A methionine lies among the helical residues that form this site on phenyloxazoline synthase MbtB, from Actinomycetes. Its flexible, nonpolar side chain shares the surface with a leucine, an isoleucine and a phenylalanine, and with polar neighbors that include several arginines. The binder considered here is a nanobody, a single antibody domain with three variable loops, CDR1 to CDR3.

Target sequence: MDKSPNPTEQDLRETLAPLLGIDPAEIDPDANLVVLGLSSLEIMRLISRWRKSGVPAQFDALVAAPTLNGWIAHFAAVTGAPAVESGTGR

Starting nanobody: EVQLVESGGGLVQPGGSLTLSCAASGFTFSIYDMAWYRQAPGKKRELVAGIYDDGGTNYMDSVKGRFTISRDNAKNSVYLQMNSLRAEDTAVYYCAAANSDNPDNLYWGQGTLVTVSS

The predicted pose of the binder on its target:
């Protein structure tokens, strides 16, 4: 049961694929989403949706690491970073 | 009828300051995200600063610490305080509004010119 439902990698793929015009499975998780064609307008509108769901994503952080993996790390940082660490291994 | 009317643009010296204002009408302002975009000649329009309906803000890196976006829901207005202006800030600045409940609705103002020159 997830108290703060950060977008998963698959959630991001499903959200971004229509904006990029490719299949969700084709997005390399380390590919630069801005180079792939994601606009600043689209990023701000995504942030608006995520903020409504409790994920206060920050535009400057997302464009600094504009990859699926970078965005997943940012969501964790803004929603659940405080005292909760993976107990072992990470 | 939706209207966004920018004001406050002008000519300013490097290191100077300007305040841009955007007066909005024709929609429920308090549920819209507001933003300032800018477009220099020959360049793509880029986000400068945004402010969400809950008051959260974001900025492009090159303006962070120099520009401040704010909103006044009672006056249906959004502002951009621009300090420490540089030549590269020269652009037409556009107010934009997006409905946070319907992200396909997007409105633009006509723009206000900011020129930063010696």
């Amino acid at each position: 049961m997830d108290k703060s439902p950060n977008p998963t990698e698959q959630d991001l793929r499903e959200t971004l694929a229509p904006l990029l015009g490719i299949d969700p499975a084709e997005i390399d998780p380390d590919a630069n989403l801005v180079v792939l064609g994601l606009s600043s307008l689209e990023i701000m509108r995504l942030i608006s949706r995520w903020r409504k769901s409790g994920v206060p994503a920050q535009f400057d952080a997302l464009v600094a690491a504009p990859t699926l993996n970078g965005w997943i790390a940012h969501f964790a940082a803004v929603t659940g970073a405080p005292a909760v660490e993976s107990g072992t291994g990470r | 009828e939706v209207q966004l009317v920018e004001s406050g643009g002008g000519l300013v010296q490097p290191g100077g300051s300007l305040t841009l204002s955007c007066a909005a009408s024709g929609f429920t302002f308090s549920i819209y995200d507001m933003a300032w975009y800018r477009q220099a000649p020959g360049k793509k329009r880029e986000l400068v600063a945004g402010i969400y309906d809950d008051g959260g803000t974001n900025y492009m890196d090159s303006v962070k610490g120099r520009f401040t976006i704010s909103r006044d829901n009672a006056k249906n207005s959004v502002y951009l305080q621009m300090n420490s202006l540089r030549a590269e800030d020269t652009a037409v600045y556009y107010c934009a509004a997006a409905n946070s409940d319907n992200p396909d609705n997007l409105y633009w103002g006509q723009g206000t010119l900011v020129t930063v020159s010696s």

All structures are computed, and every effect on binding is estimated by scoring the modelled interface rather than by measurement. Residues are numbered sequentially along each chain, without an antibody numbering scheme.

In the starting model, the nanobody's Ala35, Leu47 and Tyr52 gather around the target's methionine, Met44, while CDR3 meets the target's Leu41 and Arg45. Each candidate carries one mutation in the nanobody and is compared with the working design, the best sequence up to that point.

## Candidate 1: position 103

Mutating proline 103 to glycine leaves the score essentially unchanged. This CDR3 residue hydrogen-bonds to the target's Arg45 through its backbone, and glycine makes the same bond. The proline ring therefore seems to add little here. The starting sequence remains the working design.

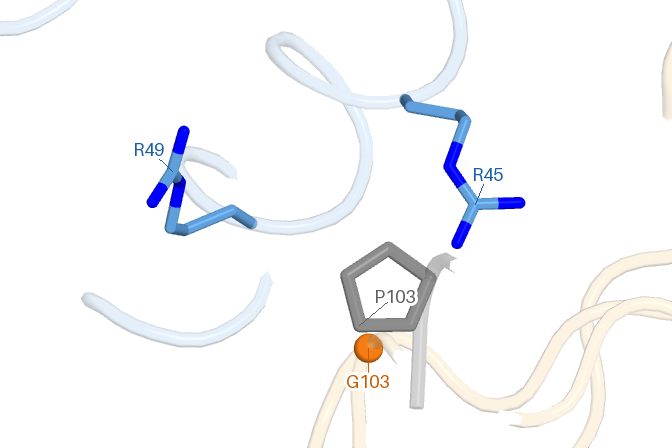
Proline 103 to glycine beside target Arg45 and Arg49, with the old side chain in gray, the new one in orange and the target's residues in blue. Here and below, any dashes link polar atoms that lie close in one sampled model; the description keeps to bonds found in a majority of the models.

## Candidate 2: position 98

Alanine 98 to isoleucine, also in CDR3, is predicted to stabilize the complex. Alanine only grazes the target's Arg45, whereas isoleucine rests against both Arg45 and Met44. Arginine has a hydrocarbon stem beneath its charged tip, so a larger nonpolar group plausibly suits both neighbors.

Elsewhere, the binder's Leu106 gains contact with Arg45, its Leu47 loses contact with Met44, and its Asp61 is no longer close to the like charge of target Asp60. Ile98 enters the working design.

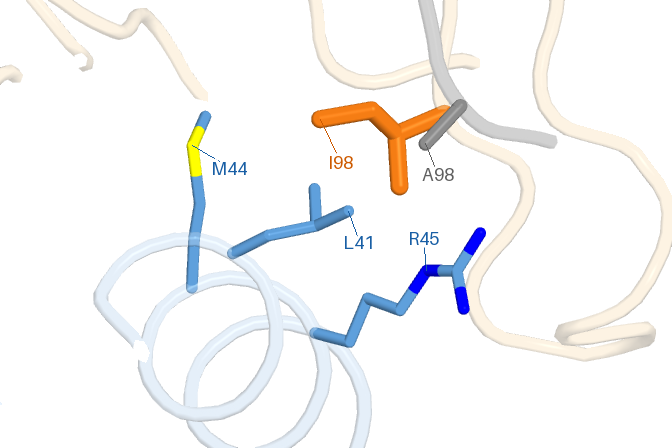
Alanine 98 to isoleucine, with target Leu41, Met44 and Arg45.

## Candidate 3: position 50

The mutation of glycine 50 to glutamate is far inferior by the score. This CDR2 glycine lies just within reach of the target's Met44. The mutant cannot be placed reliably on the target, so its contacts offer no explanation, although a long, charged side chain may simply not fit beside the methionine. Gly50 is retained.

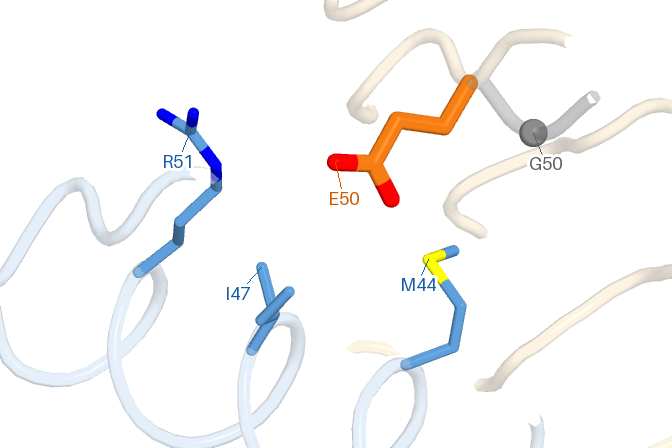
Glycine 50 to glutamate, with target Met44, Ile47 and Arg51.

## Candidate 4: position 106

Changing leucine 106 to aspartate is predicted to stabilize the complex greatly. The CDR3 leucine lies against the target's Leu41 and Arg45, and aspartate trades that packing for a salt bridge with Arg45. A carboxylate is a natural partner for arginine's positive guanidinium group, and this pairing probably accounts for much of the gain.

The surrounding contacts adjust as well. The binder's Ile98 now reaches Leu41, its Leu47 returns to target Met44, and the backbone hydrogen bond to Arg45 passes from its Pro103 to its Asn99. The working design now carries Ile98 and Asp106.

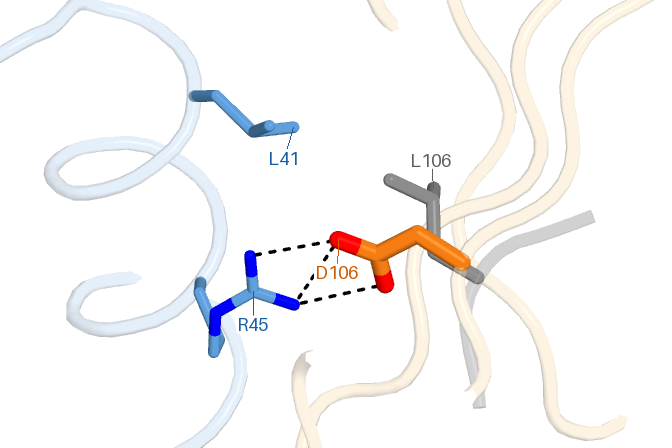
Leucine 106 to aspartate, with target Leu41 and Arg45.

## Candidate 5: position 52

Tyrosine 52 to valine is predicted to destabilize the complex severely. From CDR2, the tyrosine spreads across the target's Met44, Ile47, Ser48 and Arg51. Valine keeps only Ser48 and Arg51, which suggests that it is too short to cover the nonpolar part of this patch.

Among other shifts, the binder's Ser100 loses a backbone hydrogen bond to target Arg49, and its Asp61 again approaches target Asp60. A new hydrogen bond from binder Asn58 to the backbone of target Phe59 does not make up the difference. Tyr52 stays.

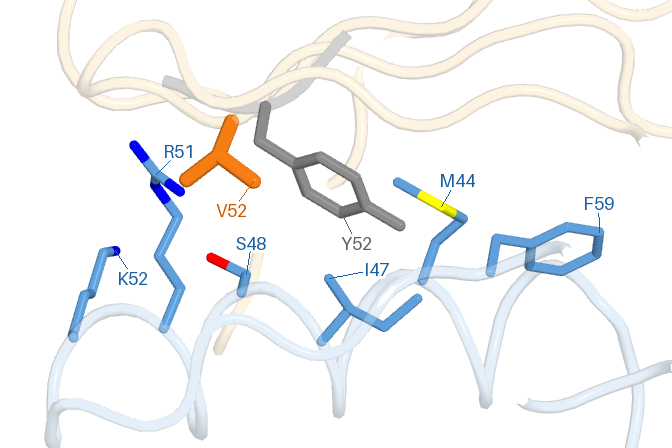
Tyrosine 52 to valine, with target residues including Met44, Ile47, Ser48 and Arg51.

## Candidate 6: position 98

Mutating isoleucine 98 to leucine gives a candidate that is inferior by the score. Leucine still touches the target's Leu41 and Met44 but no longer meets Arg45. Because the two side chains are isomers, the difference probably comes from shape, with isoleucine's branch near the backbone fitting this space more closely. The working design keeps Ile98.

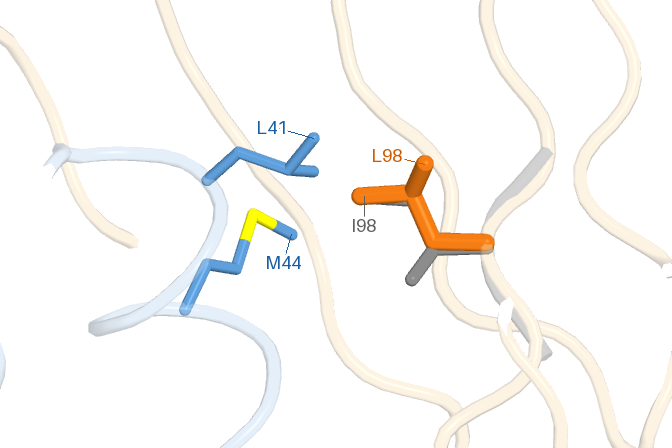
Isoleucine 98 to leucine near target Leu41 and Met44, with the old binder superimposed on the new pose.

## Candidate 7: position 33

Aspartate 33 to proline, in CDR1, is superior by the score. Aspartate hydrogen-bonds to the target's Ser48, which proline hardly contacts, so the direct interaction does not explain the result.

The benefit may arise nearby. The binder's Ser100 takes over as a hydrogen-bond partner of Ser48, and the backbone of its Ile31 gains a bond to target Lys52. Proline restricts backbone motion and may favor this loop arrangement, while also removing a charge that is costly to shield from water. Pro33 joins Ile98 and Asp106 in the working design.

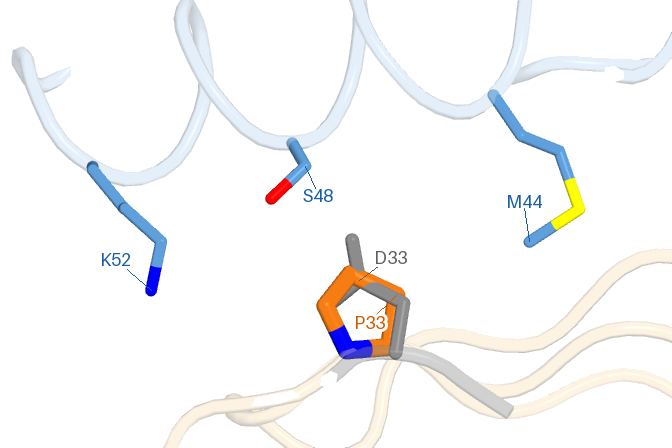
Aspartate 33 to proline, with target Met44, Ser48 and Lys52.

## Candidate 8: position 106

The change of aspartate 106 to glutamate is predicted to destabilize the complex. Glutamate preserves the salt bridge with target Arg45 and adds contact with target Leu41, but the hydrogen bond between binder Ser100 and target Ser48 disappears. The charge is the same, so the extra methylene group may be nudging CDR3 out of position. Asp106 is kept.

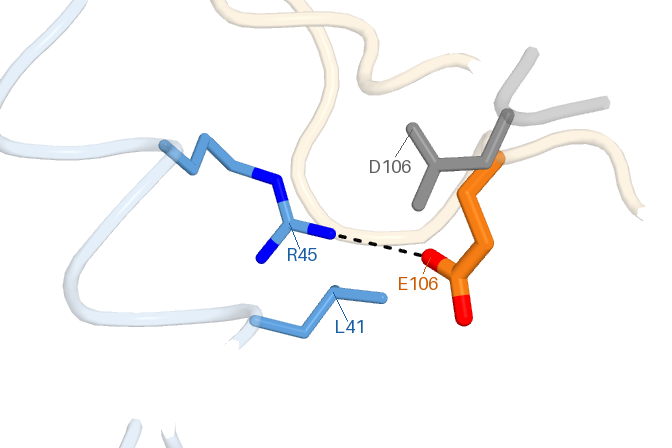
Aspartate 106 to glutamate, with target Leu41 and Arg45.

## Candidate 9: position 52

By the score, tyrosine 52 to aspartate is greatly inferior. The model yields no trustworthy arrangement of the complex, so no new contacts can be read from it. A likely difficulty is that a short, charged side chain cannot replace a ring lying over the target's Met44 and Ile47, even with the positive Arg51 close by. The working design is unchanged.

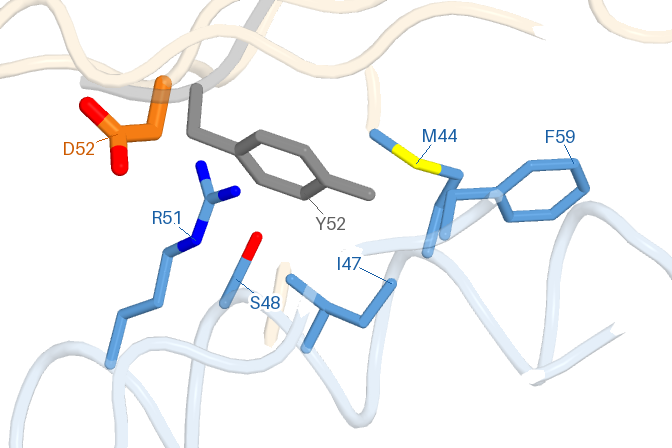
Tyrosine 52 to aspartate, with target Met44, Ile47, Ser48, Arg51 and Phe59.

## Candidate 10: position 100

Serine 100 to isoleucine scores about level with the working design. In CDR3, the serine hydrogen-bonds to the target's Ser48, touches Lys52 and makes a backbone hydrogen bond to Arg49. Isoleucine preserves only the backbone bond, while the binder's Trp108 gains contact with target Leu41. Either these changes offset each other or the serine side chain contributes little. Ser100 remains.

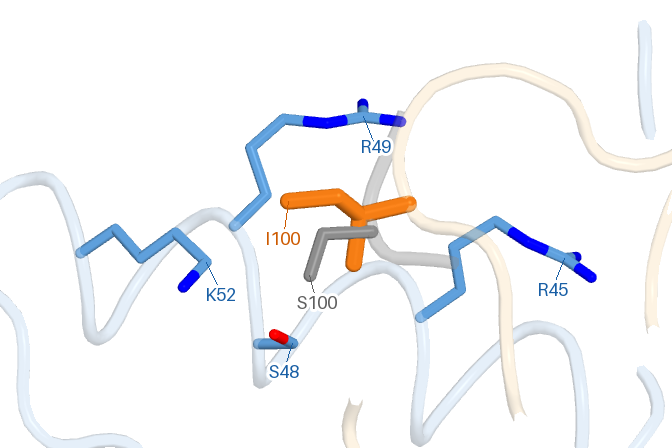
Serine 100 to isoleucine, with target Arg45, Ser48, Arg49 and Lys52.

## Candidate 11: position 58

Mutating asparagine 58 to glutamate is predicted to destabilize the complex. The CDR2 asparagine sits against the target's Phe59. Glutamate keeps that contact, hydrogen-bonds to the Phe59 backbone and reaches target Gln58, but it also brings a negative charge close to target Asp60. Repulsion may outweigh the added contacts, and the mutation is set aside.

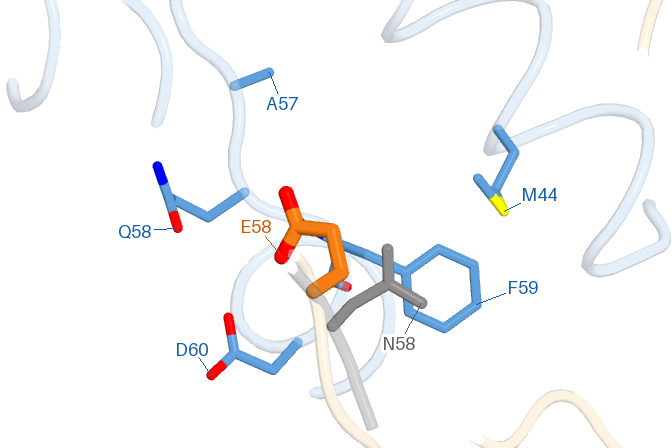
Asparagine 58 to glutamate, with target residues including Gln58, Phe59 and Asp60.

## Candidate 12: position 106

Aspartate 106 to tryptophan is inferior by the score. The large ring lies against the target's Leu41, but the salt bridge with Arg45 is gone, as is the backbone hydrogen bond from binder Ser100 to target Arg49. Leucine, glutamate and tryptophan all touch Leu41 from this position, yet each ranks below aspartate. A compact partner for the arginine appears to matter more, and Asp106 stays.

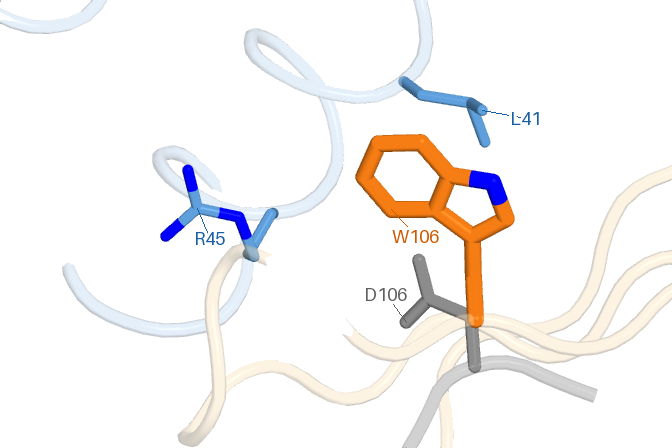
Aspartate 106 to tryptophan, with target Leu41 and Arg45.

## Candidate 13: position 58

Changing asparagine 58 to valine produces a candidate inferior to the working design by the score. Both side chains rest on the target's Phe59, and the contacts reveal no reason for the difference. Valine's branched shape or lack of a polar group may suit the spot less well. Asn58 is retained.

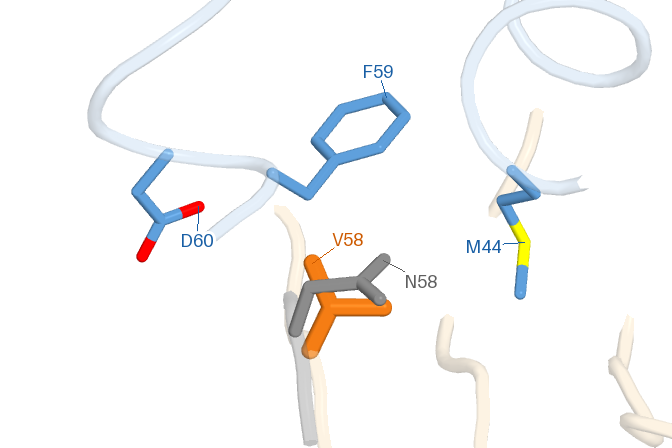
Asparagine 58 to valine, with target Met44, Phe59 and Asp60.

## Candidate 14: position 52

Tyrosine 52 to methionine is predicted to destabilize the complex by a wide margin. Methionine reaches the target's Met44 and Ile47 but gives up Ser48 and Arg51, the reverse of valine's pattern. Neither half of the patch seems sufficient alone.

The binder's Asp53 gains a salt bridge with Arg51, and its framework adds packing on target Leu41. However, hydrogen bonds are lost from binder Ile31 to target Lys52 and from binder Tyr37 to target Ser40. The working design keeps Tyr52.

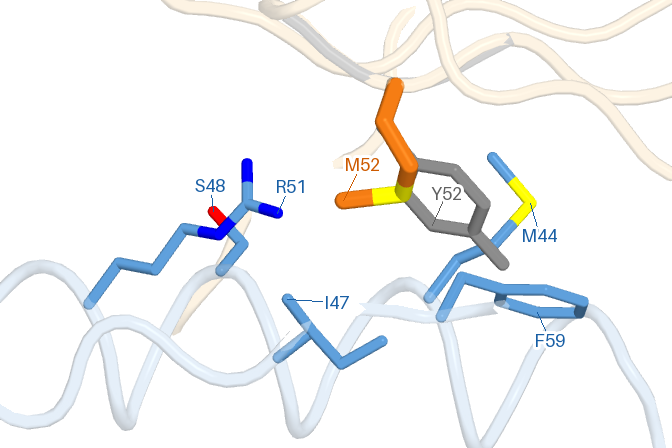
Tyrosine 52 to methionine near target Met44, Ile47, Ser48, Arg51 and Phe59, with the old binder superimposed on the new pose.

## Candidate 15: position 33

The mutation of proline 33 to tryptophan is far inferior by the score. Where proline only brushes the target's Ser48, tryptophan presses against Met44, Arg45 and Ser48. Meanwhile target Lys52 loses both its hydrogen bond to the backbone of binder Ile31 and its salt bridge with binder Asp53, and binder Asp61 moves near target Asp60. The bulky ring probably makes its own contacts at the expense of the wider fit. Pro33 is kept.

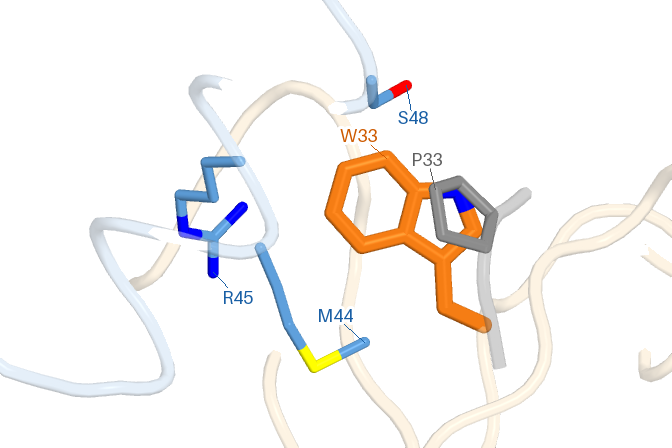
Proline 33 to tryptophan, with target Met44, Arg45 and Ser48.

## Candidate 16: position 52

Tyrosine 52 to phenylalanine is predicted to leave the stability of the complex about the same. Phenylalanine lacks the hydroxyl group but still covers the target's Met44, Ile47, Ser48 and Arg51, which points to the aromatic ring as the useful feature. Binder Ala35 loses contact with Met44, as it does with valine and methionine at position 52, so that loss alone is unlikely to explain their poor results. With no advantage to the change, Tyr52 remains.

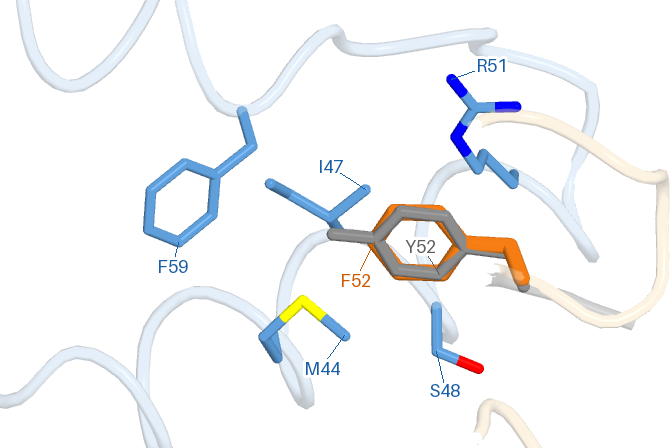
Tyrosine 52 to phenylalanine, with target Met44, Ile47, Ser48, Arg51 and Phe59.

## What the predictions favor

The best design of the series is candidate 7, which combines aspartate 33 to proline, alanine 98 to isoleucine and leucine 106 to aspartate. It is far superior to the starting nanobody by the score, and its interface is predicted with confidence.

Final nanobody: EVQLVESGGGLVQPGGSLTLSCAASGFTFSIYPMAWYRQAPGKKRELVAGIYDDGGTNYMDSVKGRFTISRDNAKNSVYLQMNSLRAEDTAVYYCAAINSDNPDNDYWGQGTLVTVSS

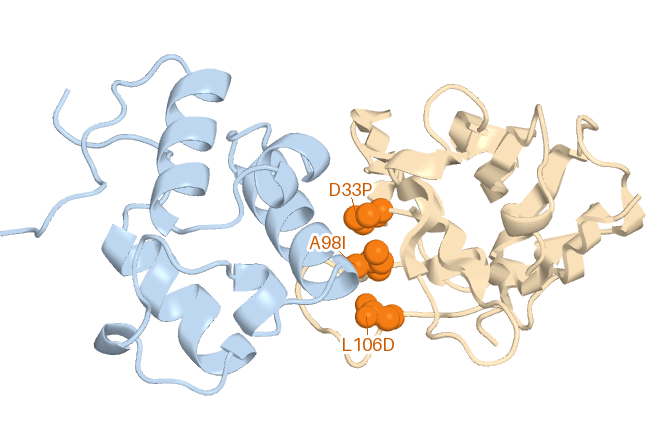
The final complex, with the target in pale blue, the binder in pale orange and the side chains that differ from the start as orange spheres.

The predictions favor a binder that covers the target's Met44 and its neighbors with closely fitting hydrophobic groups. Binder position 52 calls for an aromatic ring, tyrosine or phenylalanine, that spans the helix from Met44 to Arg51. At position 98, isoleucine is preferred to alanine or leucine and lies against target Leu41, Met44 and Arg45.

Around this core, the favored design pairs opposite charges. The clearest case is a short acidic side chain at binder position 106 facing target Arg45. The final model also joins binder Asp53, Asp54 and Lys64 to target Lys52, Arg51 and Asp60, respectively, although no mutation tests those binder residues. Among the residues tried, proline is preferred at binder position 33 and asparagine at 58, while positions 100 and 103 each tolerate a substitution that preserves a backbone hydrogen bond.

The changes to avoid in the binder are loss of the ring at 52, glutamate at 50, a bulky ring at 33, a longer or nonpolar side chain at 106, and glutamate or valine at 58. In these models, added contact tends not to help when it displaces nearby polar bonds or brings like charges together.